# Minibinder mutations against a DUF86 domain-containing protein

The target is a DUF86 domain-containing protein from Pseudomonadota.

Target sequence: MDKRQRALPLLLADITGAAREIADYVSVGREAFLADRMRQRAVIQCFEVIGEATKKLPDDFRSAHRQLPWRAMAAFRDKLIHDYFEVDLALVWTTASREIAAMLPELERLSSIPDLKKDA

Starting binder: VEEARRLKAEVEDLLSQLYDVALKPDAVFTYYALALAQEVHHFIYHAERGRLTPEEVEALDRRLVAELREVVREARVRLAQARREARARGQ

Predicted starting complex, target first:
């Protein structure tokens, strides 16, 4: 096991944990989110964690679980890492409140599976 | 740049309608559309501030407009389907 890379279960735990945090941060509603710079920065950081961990997932794992938008998750992070003032926060809200919430049950399922060799 | 801006706004409007009508929109499509919209925002931000060469602006604008048009067309198809399904539910 390459000590410079995180193991697959740890990568999934990072993704799922960050997704749970996003869900919590957006639970305050759109108006409150758009008025709270610290919450906005925290959500952006969570997207960075998700995208970075997603890039490190093995290609065969991503191919086996196409119901999740792995490429788009990495791409979205890439568009967020430059400058806070360059970020469209309404798009961040929509992605956080709609997409992350919708994928969270599947992320929870994948994070809790100790052996993925079993047939679906 | 102006075409990309208009198309980005149209994508956002179509996604808003899709989220309002569909029970479970296809995340592969919707997340892709959101990521594209953020990329377009980033492009417009830098293009308007003179941070891209004319060649970079032209190349990025051409690619992003093409991708946005594909997303608009797909979003319209998905929205029409979602509306049919909602009517079938009595919604």
């Amino acid at each position: 096991m390459d000590k410079r890379q995180r193991a697959l279960p740890l990568l999934l735990a990072d993704i799922t944990g960050a997704a749970r945090e996003i869900a919590d941060y957006v639970s305050v509603g759109r108006e409150a989110f758009l008025a709270d710079r610290m919450r906005q920065r925290a959500v952006i950081q969570c997207f960075e964690v998700i995208g970075e961990a997603t890039k490190k997932l093995p290609d065969d794992f991503r191919s086996a679980h196409r119901q999740l938008p792995w490429r788009a998750m990495a791409a979205f992070r890439d568009k967020l890492i430059h400058d806070y003032f360059e970020v469209d926060l309404a798009l961040v809200w929509t992605t956080a409140s709609r997409e992350i919430a919708a994928m969270l049950p599947e992320l929870e399922r994948l994070s809790s599976i100790p052996d993925l060799k079993k047939d679906a | 740049v102006e075409e990309a801006r208009r198309l980005k706004a149209e994508v956002e409007d179509l996604l808003s309608q899709l989220y309002d009508v569909a029970l479970k929109p296809d995340a592969v499509f919707t997340y892709y559309a959101l990521a594209l919209a953020q990329e377009v925002h980033h492009f417009i931000y830098h293009a308007e501030r003179g941070r891209l060469t004319p060649e970079e602006v032209e190349a990025l604008d051409r690619r992003l407009v093409a991708e946005l048009r594909e997303v608009v067309r797909e979003a319209r198809v998905r929205l029409a389907q979602a509306r049919r399904e909602a009517r079938a539910r009595g919604q």

Every structure and binding effect here is predicted; none is measured.

## Step 1: p.His46Arg

Problem: His46, on the binder's second helix, rests against target Glu86 and hydrogen-bonds to it. How does p.His46Arg change affinity?

Solution: It is predicted to raise it, and is carried forward. Arg46 only grazes Glu86, so the contacts don't explain the gain, though opposite charges may attract.

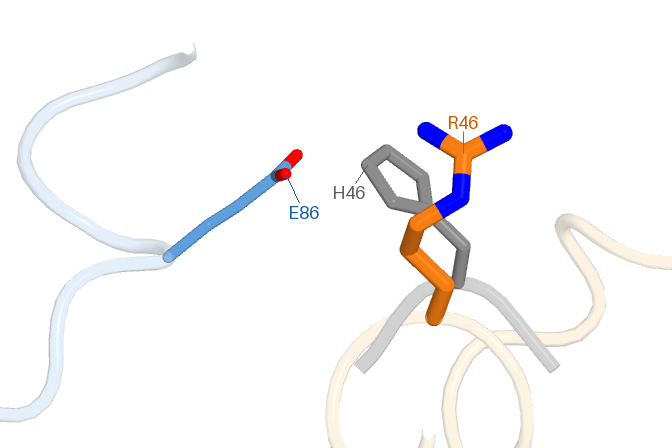
p.His46Arg beside Glu86, with the old side chain gray, the new one orange and target residues blue. In every panel, a dashed line is a polar contact in that particular model; the text follows the consensus of the predictions, so the two can differ.

## Step 2: p.Arg46Leu

Problem: Arg46 lies just within reach of target Glu86. Is the binder worse after p.Arg46Leu than the best design so far?

Solution: Yes, predicted binding is far worse, so arginine stays. No reliable pose emerges, but leucine offers an acidic neighbor neither charge nor hydrogen bonds, which may matter.

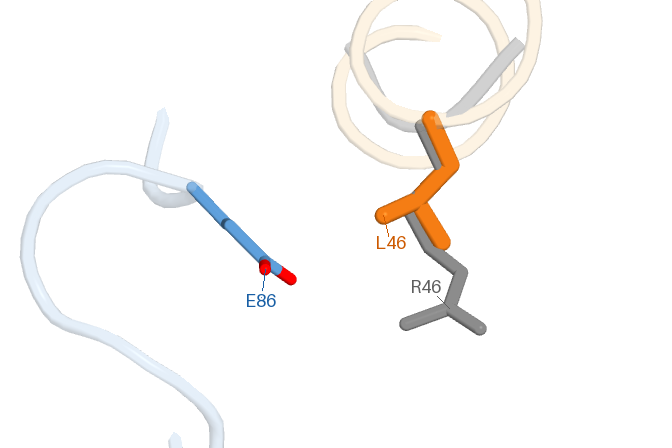
p.Arg46Leu near target Glu86, overlaid on the earlier pose.

## Step 3: p.His42Ile

Problem: Second-helix His42 touches target His82 and Glu86, hydrogen-bonding to the latter. Is p.His42Ile a gain, a loss or neutral?

Solution: A predicted gain, and we keep it. Ile42 touches both residues without that bond, while binder His41 gains a hydrogen bond to the Glu86 backbone and binder Arg46 gains one to His82. Better-seated neighbors may be the benefit.

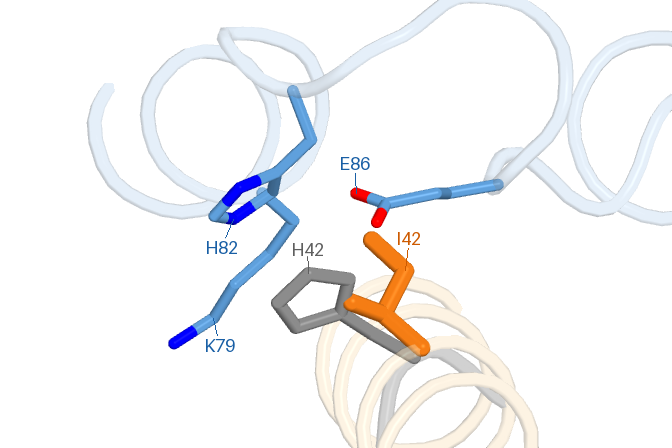
p.His42Ile with target Lys79, His82 and Glu86.

## Step 4: p.Ala35Val

Problem: Second-helix Ala35 leans on target Phe76. Does p.Ala35Val damage binding?

Solution: It doesn't; modelled binding improves, and valine is retained. Val35 reaches target Ala72, Ala75 and Lys79 as well as Phe76, suggesting that its extra methyl groups fill spare room. Binder Tyr19 also gains a backbone hydrogen bond to target Arg98.

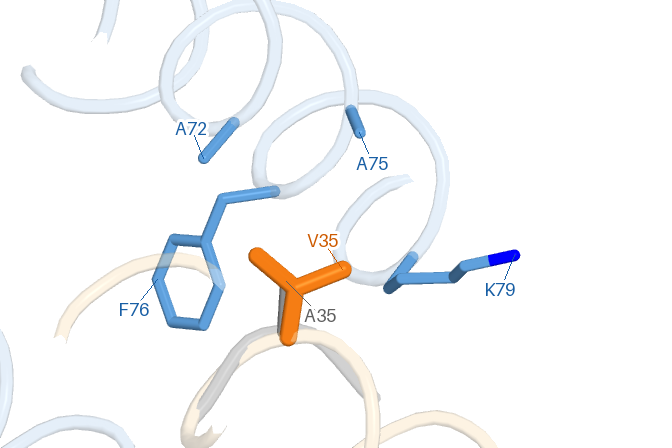
p.Ala35Val among target Ala72, Ala75, Phe76 and Lys79.

## Step 5: p.Ala37Ile/p.Gln38Lys/p.His41Ile

Problem: On the second helix, Ala37 and Gln38 touch target Leu91. Gln38 and His41 both meet target Val87 and Asp88, and hydrogen-bond to the target backbone at Asp88 and Glu86 respectively. Should p.Ala37Ile/p.Gln38Lys/p.His41Ile enter affinity maturation?

Solution: No; the trio is predicted to undermine binding severely. The pose is uncertain. Crowding or lost backbone bonds could be responsible, but no single mutation can be blamed.

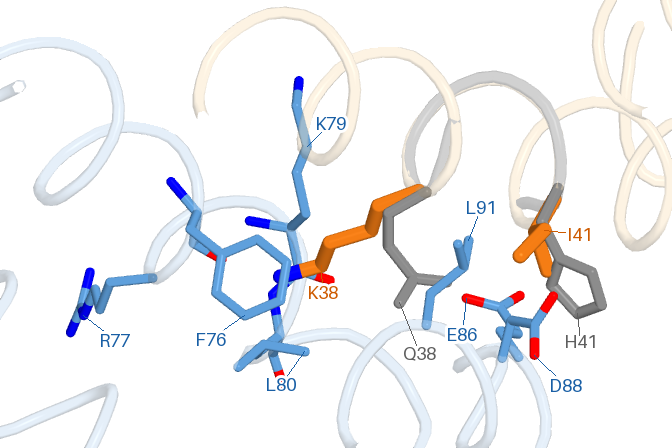
p.Gln38Lys/p.His41Ile overlaid on the earlier pose, near target Phe76, Glu86, Asp88 and Leu91.

## Step 6: p.Tyr19Trp

Problem: First-helix Tyr19 lies against target Thr94, Arg98 and Glu99, hydrogen-bonding to Glu99. Is p.Tyr19Trp good or bad for binding?

Solution: Bad, by prediction, so tyrosine remains. Trp19 still meets Thr94 and Arg98 but loses Glu99. A larger ring apparently cannot replace the hydroxyl.

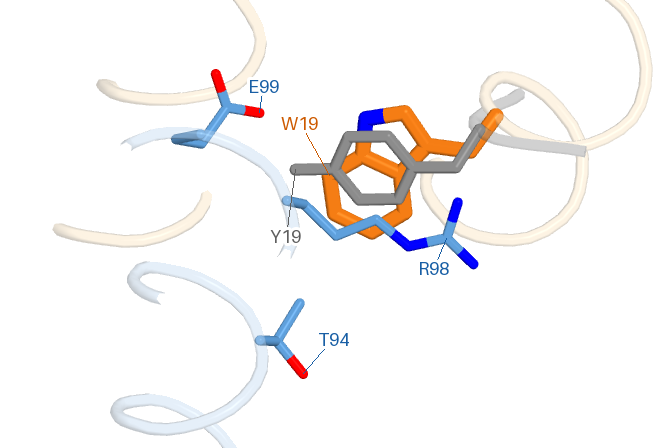
p.Tyr19Trp with target Thr94, Arg98 and Glu99.

## Step 7: p.Leu23Glu/p.Tyr32Ser/p.Arg51Leu

Problem: In the binder's loops, Leu23 has no lasting target contact and Arg51 forms a salt bridge with target Glu86. Second-helix Tyr32 brushes target Ala72. How does p.Leu23Glu/p.Tyr32Ser/p.Arg51Leu change affinity?

Solution: It is expected to raise it, and all three go forward. Glu23 finds no steady partner, Ser32 brushes Ala72, and Leu51 scarcely reaches Glu86. These contacts neither explain the gain nor single out a mutation.

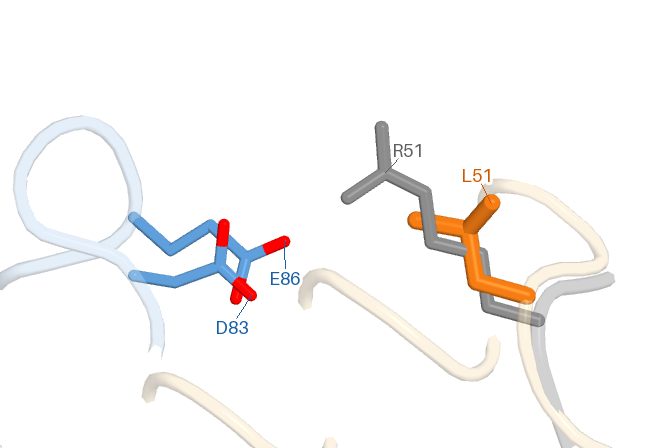
p.Arg51Leu near target Asp83 and Glu86.

## Step 8: p.Tyr31His

Problem: Second-helix Tyr31 nestles among target Pro69, Ala72, Met73, Phe76, Thr95, Glu99 and Met103. Does p.Tyr31His make a worse binder than the best design so far?

Solution: Yes, far worse in the prediction, and we discard it. His31 hydrogen-bonds to Glu99 but loses Phe76, Thr95 and Met103. The smaller, more polar ring probably underfills this largely hydrophobic pocket.

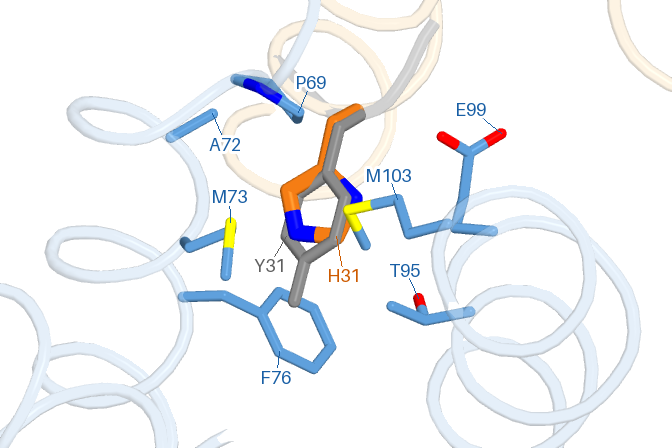
p.Tyr31His amid target residues including Phe76, Thr95, Glu99 and Met103.

## Step 9: p.Tyr19Asp/p.Asp20His/p.Arg46His

Problem: Binder Tyr19 contacts target Thr94, Arg98 and Glu99. Its neighbor Asp20 forms a salt bridge with Arg98, as binder Arg46 now does with target Glu86. Is p.Tyr19Asp/p.Asp20His/p.Arg46His a gain, a loss or neutral?

Solution: A large predicted loss, so none is kept. There is no dependable pose to inspect. Together the mutations plausibly weaken both bridges and put an acid near Glu99.

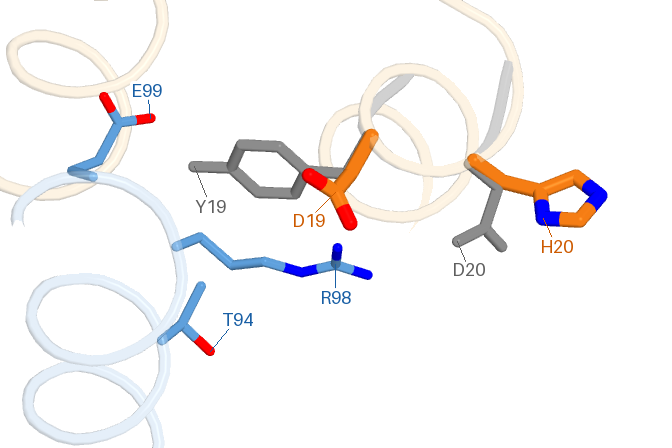
p.Tyr19Asp/p.Asp20His superimposed on the earlier pose beside target Thr94, Arg98 and Glu99.

## Step 10: p.Glu12Ile

Problem: First-helix Glu12 touches target Leu91 and sits near another negative charge, target Asp88. Does p.Glu12Ile damage binding?

Solution: It doesn't; computed binding is about the same, and Glu12 stays. Ile12 keeps Leu91 and removes the like-charge pairing, but binder Tyr19 loses target Thr94. These effects may be small or may cancel.

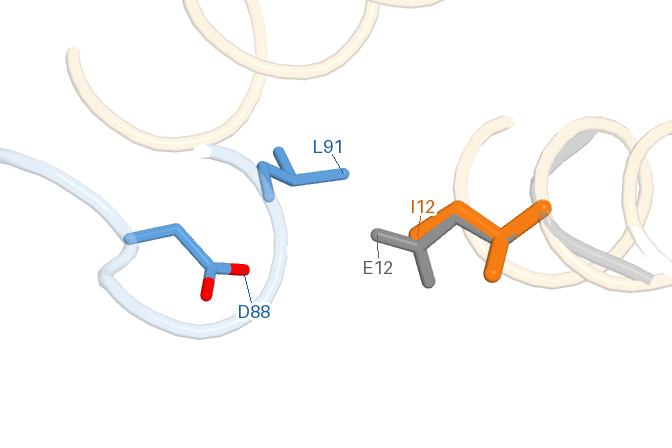
p.Glu12Ile with target Asp88 and Leu91.

## Step 11: p.Ile42Gln

Problem: Binder Ile42 now rests on target Lys79 and Glu86. Should p.Ile42Gln enter affinity maturation?

Solution: It is optional; predicted binding seems unaffected, and we continue with isoleucine. Gln42 preserves both contacts and hydrogen-bonds to the Lys79 backbone, suggesting this position need not be hydrophobic.

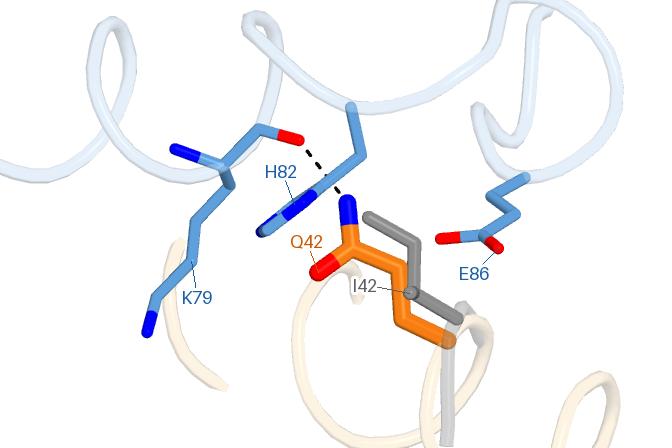
p.Ile42Gln beside target Lys79, His82 and Glu86.

## Step 12: p.Tyr19Ala

Problem: Binder Tyr19 spans target Thr94, Arg98 and Glu99. Is p.Tyr19Ala good or bad for binding?

Solution: Bad, the prediction says, and it is dropped. Ala19 reaches only Arg98. As with tryptophan, the Glu99 hydrogen bond disappears, so tyrosine's combination of reach and hydroxyl likely matters.

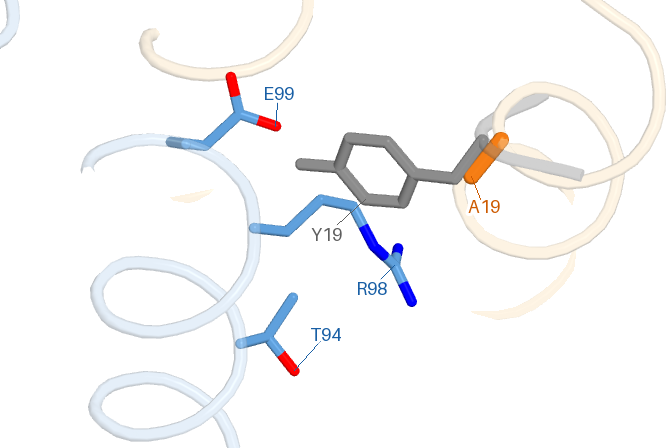
p.Tyr19Ala facing target Thr94, Arg98 and Glu99.

## Step 13: p.Tyr31Lys

Problem: Binder Tyr31 touches target Glu99 as well as nonpolar target residues such as Met73, Phe76 and Met103. How does p.Tyr31Lys change affinity?

Solution: It is predicted to lower it sharply, so Tyr31 stays. No trustworthy pose results. Burying a charge and losing the ring probably outweigh any attraction to Glu99.

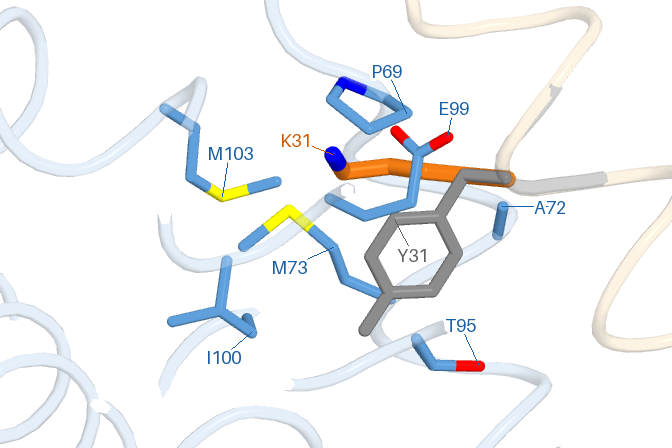
p.Tyr31Lys placed on the earlier pose near target Met73, Glu99 and Met103.

## Step 14: p.Lys8Arg/p.Tyr31Phe/p.Ile42His

Problem: First-helix Lys8 forms a salt bridge with target Asp88, binder Tyr31 fills its pocket, and binder Ile42 meets target Lys79 and Glu86. Is p.Lys8Arg/p.Tyr31Phe/p.Ile42His worse than the best design so far?

Solution: Yes, it is predicted to bind worse and is set aside. Arg8 keeps the bridge, Phe31 keeps the pocket contacts, and His42 hydrogen-bonds to Glu86 but loses Lys79. Step 3 makes histidine a suspect, though this combination cannot isolate it.

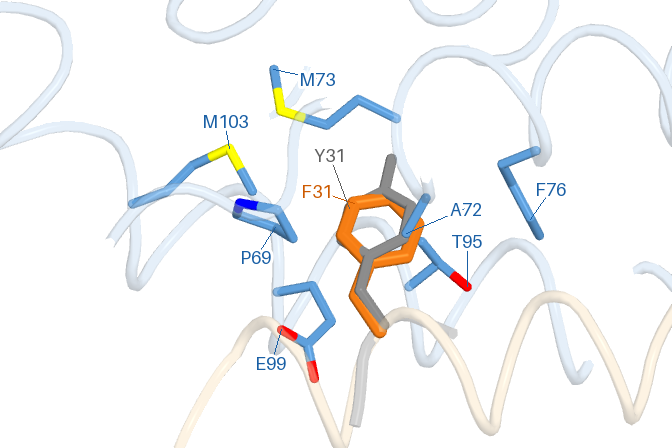
p.Tyr31Phe among target residues including Met73, Phe76 and Met103.

## Step 15: p.Val35Trp

Problem: Binder Val35 fits against target Ala72, Ala75, Phe76 and Lys79. Does p.Val35Trp damage binding?

Solution: It does; modelled binding suffers, and valine stays. Trp35 hydrogen-bonds to the Ala75 backbone but loses Ala72, while binder Tyr31 and Ile42 lose Phe76 and Lys79 respectively. The bulky ring seems to disturb its neighbors' packing.

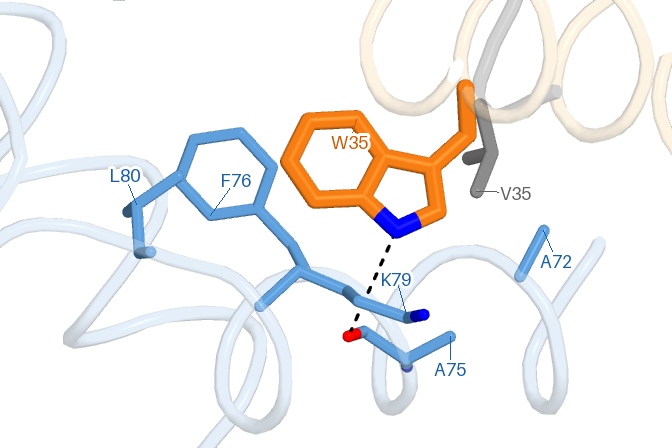
p.Val35Trp with target Ala72, Ala75, Phe76, Lys79 and Leu80.

## Step 16: p.Thr30Asn

Problem: Second-helix Thr30 hydrogen-bonds to target Glu99. Does p.Thr30Asn belong in affinity maturation?

Solution: It is optional; computed binding hardly moves, so Thr30 remains. Asn30 keeps the bond and adds packing against Glu99, while binder Leu34 loses its contact there, perhaps an even trade.

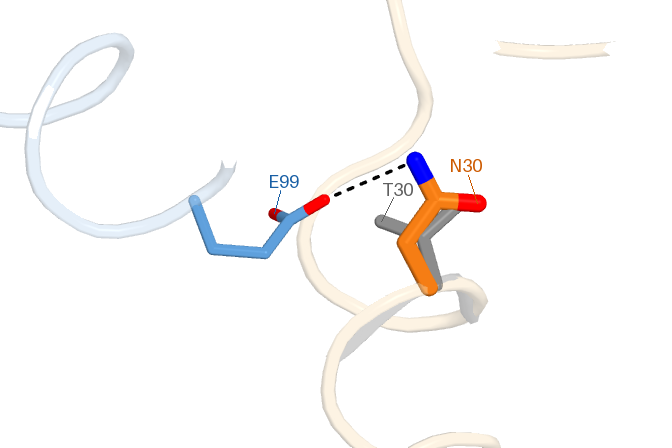
p.Thr30Asn next to target Glu99.

## Step 17: p.Ala27Arg

Problem: Ala27, early in the second helix, touches target Pro69. Is p.Ala27Arg good or bad for binding?

Solution: Neither, as predicted here, and alanine stays. Arg27 keeps Pro69 and adds a salt bridge to target Glu99, contact with target Met103 and a hydrogen bond to the target's Arg98 backbone. Immobilizing and desolvating arginine may cost what these contacts earn.

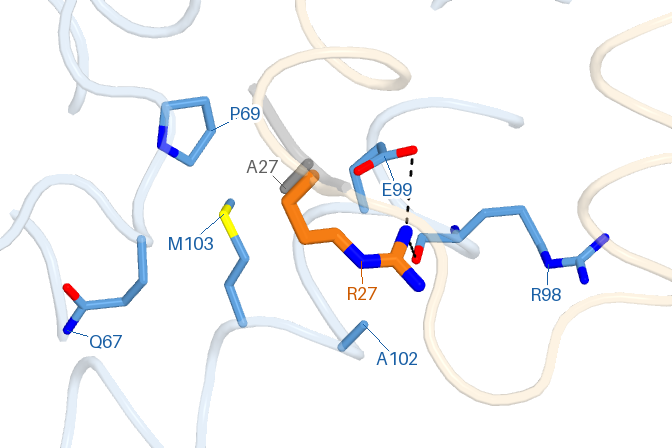
p.Ala27Arg near target Pro69, Arg98, Glu99 and Met103.

## Step 18: p.Glu12Ser/p.Tyr19Val/p.Arg46Lys

Problem: Binder Glu12 touches target Leu91, Tyr19 spans target Thr94, Arg98 and Glu99, and Arg46 pairs with target Glu86. Is p.Glu12Ser/p.Tyr19Val/p.Arg46Lys a gain, a loss or neutral?

Solution: A large predicted loss, and it is rejected. Ser12 has no persistent contact, Val19 meets only Arg98, Lys46 just skims Glu86, and binder Val35 loses target Lys79. The damage may accumulate across these sites.

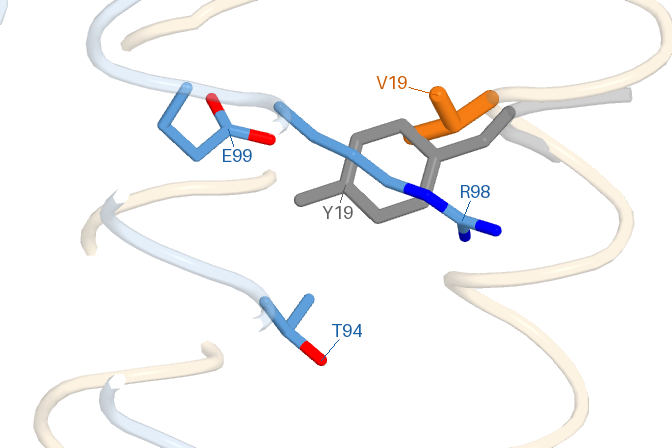
p.Tyr19Val with target Thr94, Arg98 and Glu99.

## What this target wants

The best design overall carries p.Leu23Glu/p.Tyr32Ser/p.Ala35Val/p.His42Ile/p.His46Arg/p.Arg51Leu. It has a confidently modelled interface and is predicted to bind far better than the start.

Final binder: VEEARRLKAEVEDLLSQLYDVAEKPDAVFTYSALVLAQEVHIFIYRAERGLLTPEEVEALDRRLVAELREVVREARVRLAQARREARARGQ

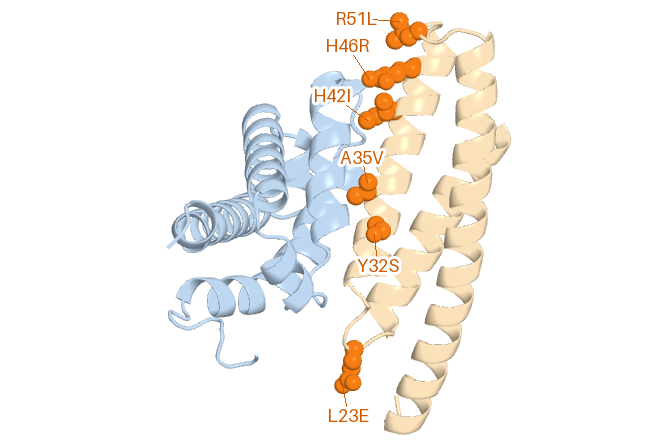
The final complex, with the target pale blue, the binder pale orange and mutated side chains as orange spheres.

The predictions favor a large aromatic at binder position 31, with tyrosine filling the pocket around target Met73 and Phe76, and a modest hydrophobe at 35, where valine beats both alanine and tryptophan. At 19 they favor tyrosine, which reaches and hydrogen-bonds to target Glu99.

Near target Glu86, they favor arginine at 46 and either isoleucine or glutamine at 42. The bonds from binder Gln38 and His41 to the target backbone look worth preserving, although those residues change only as part of a group. Positions 12, 27 and 30 tolerate the substitutions tried without predicted benefit.

The predictions argue against histidine or lysine at 31, leucine at 46, excess bulk at 35 and giving up Tyr19.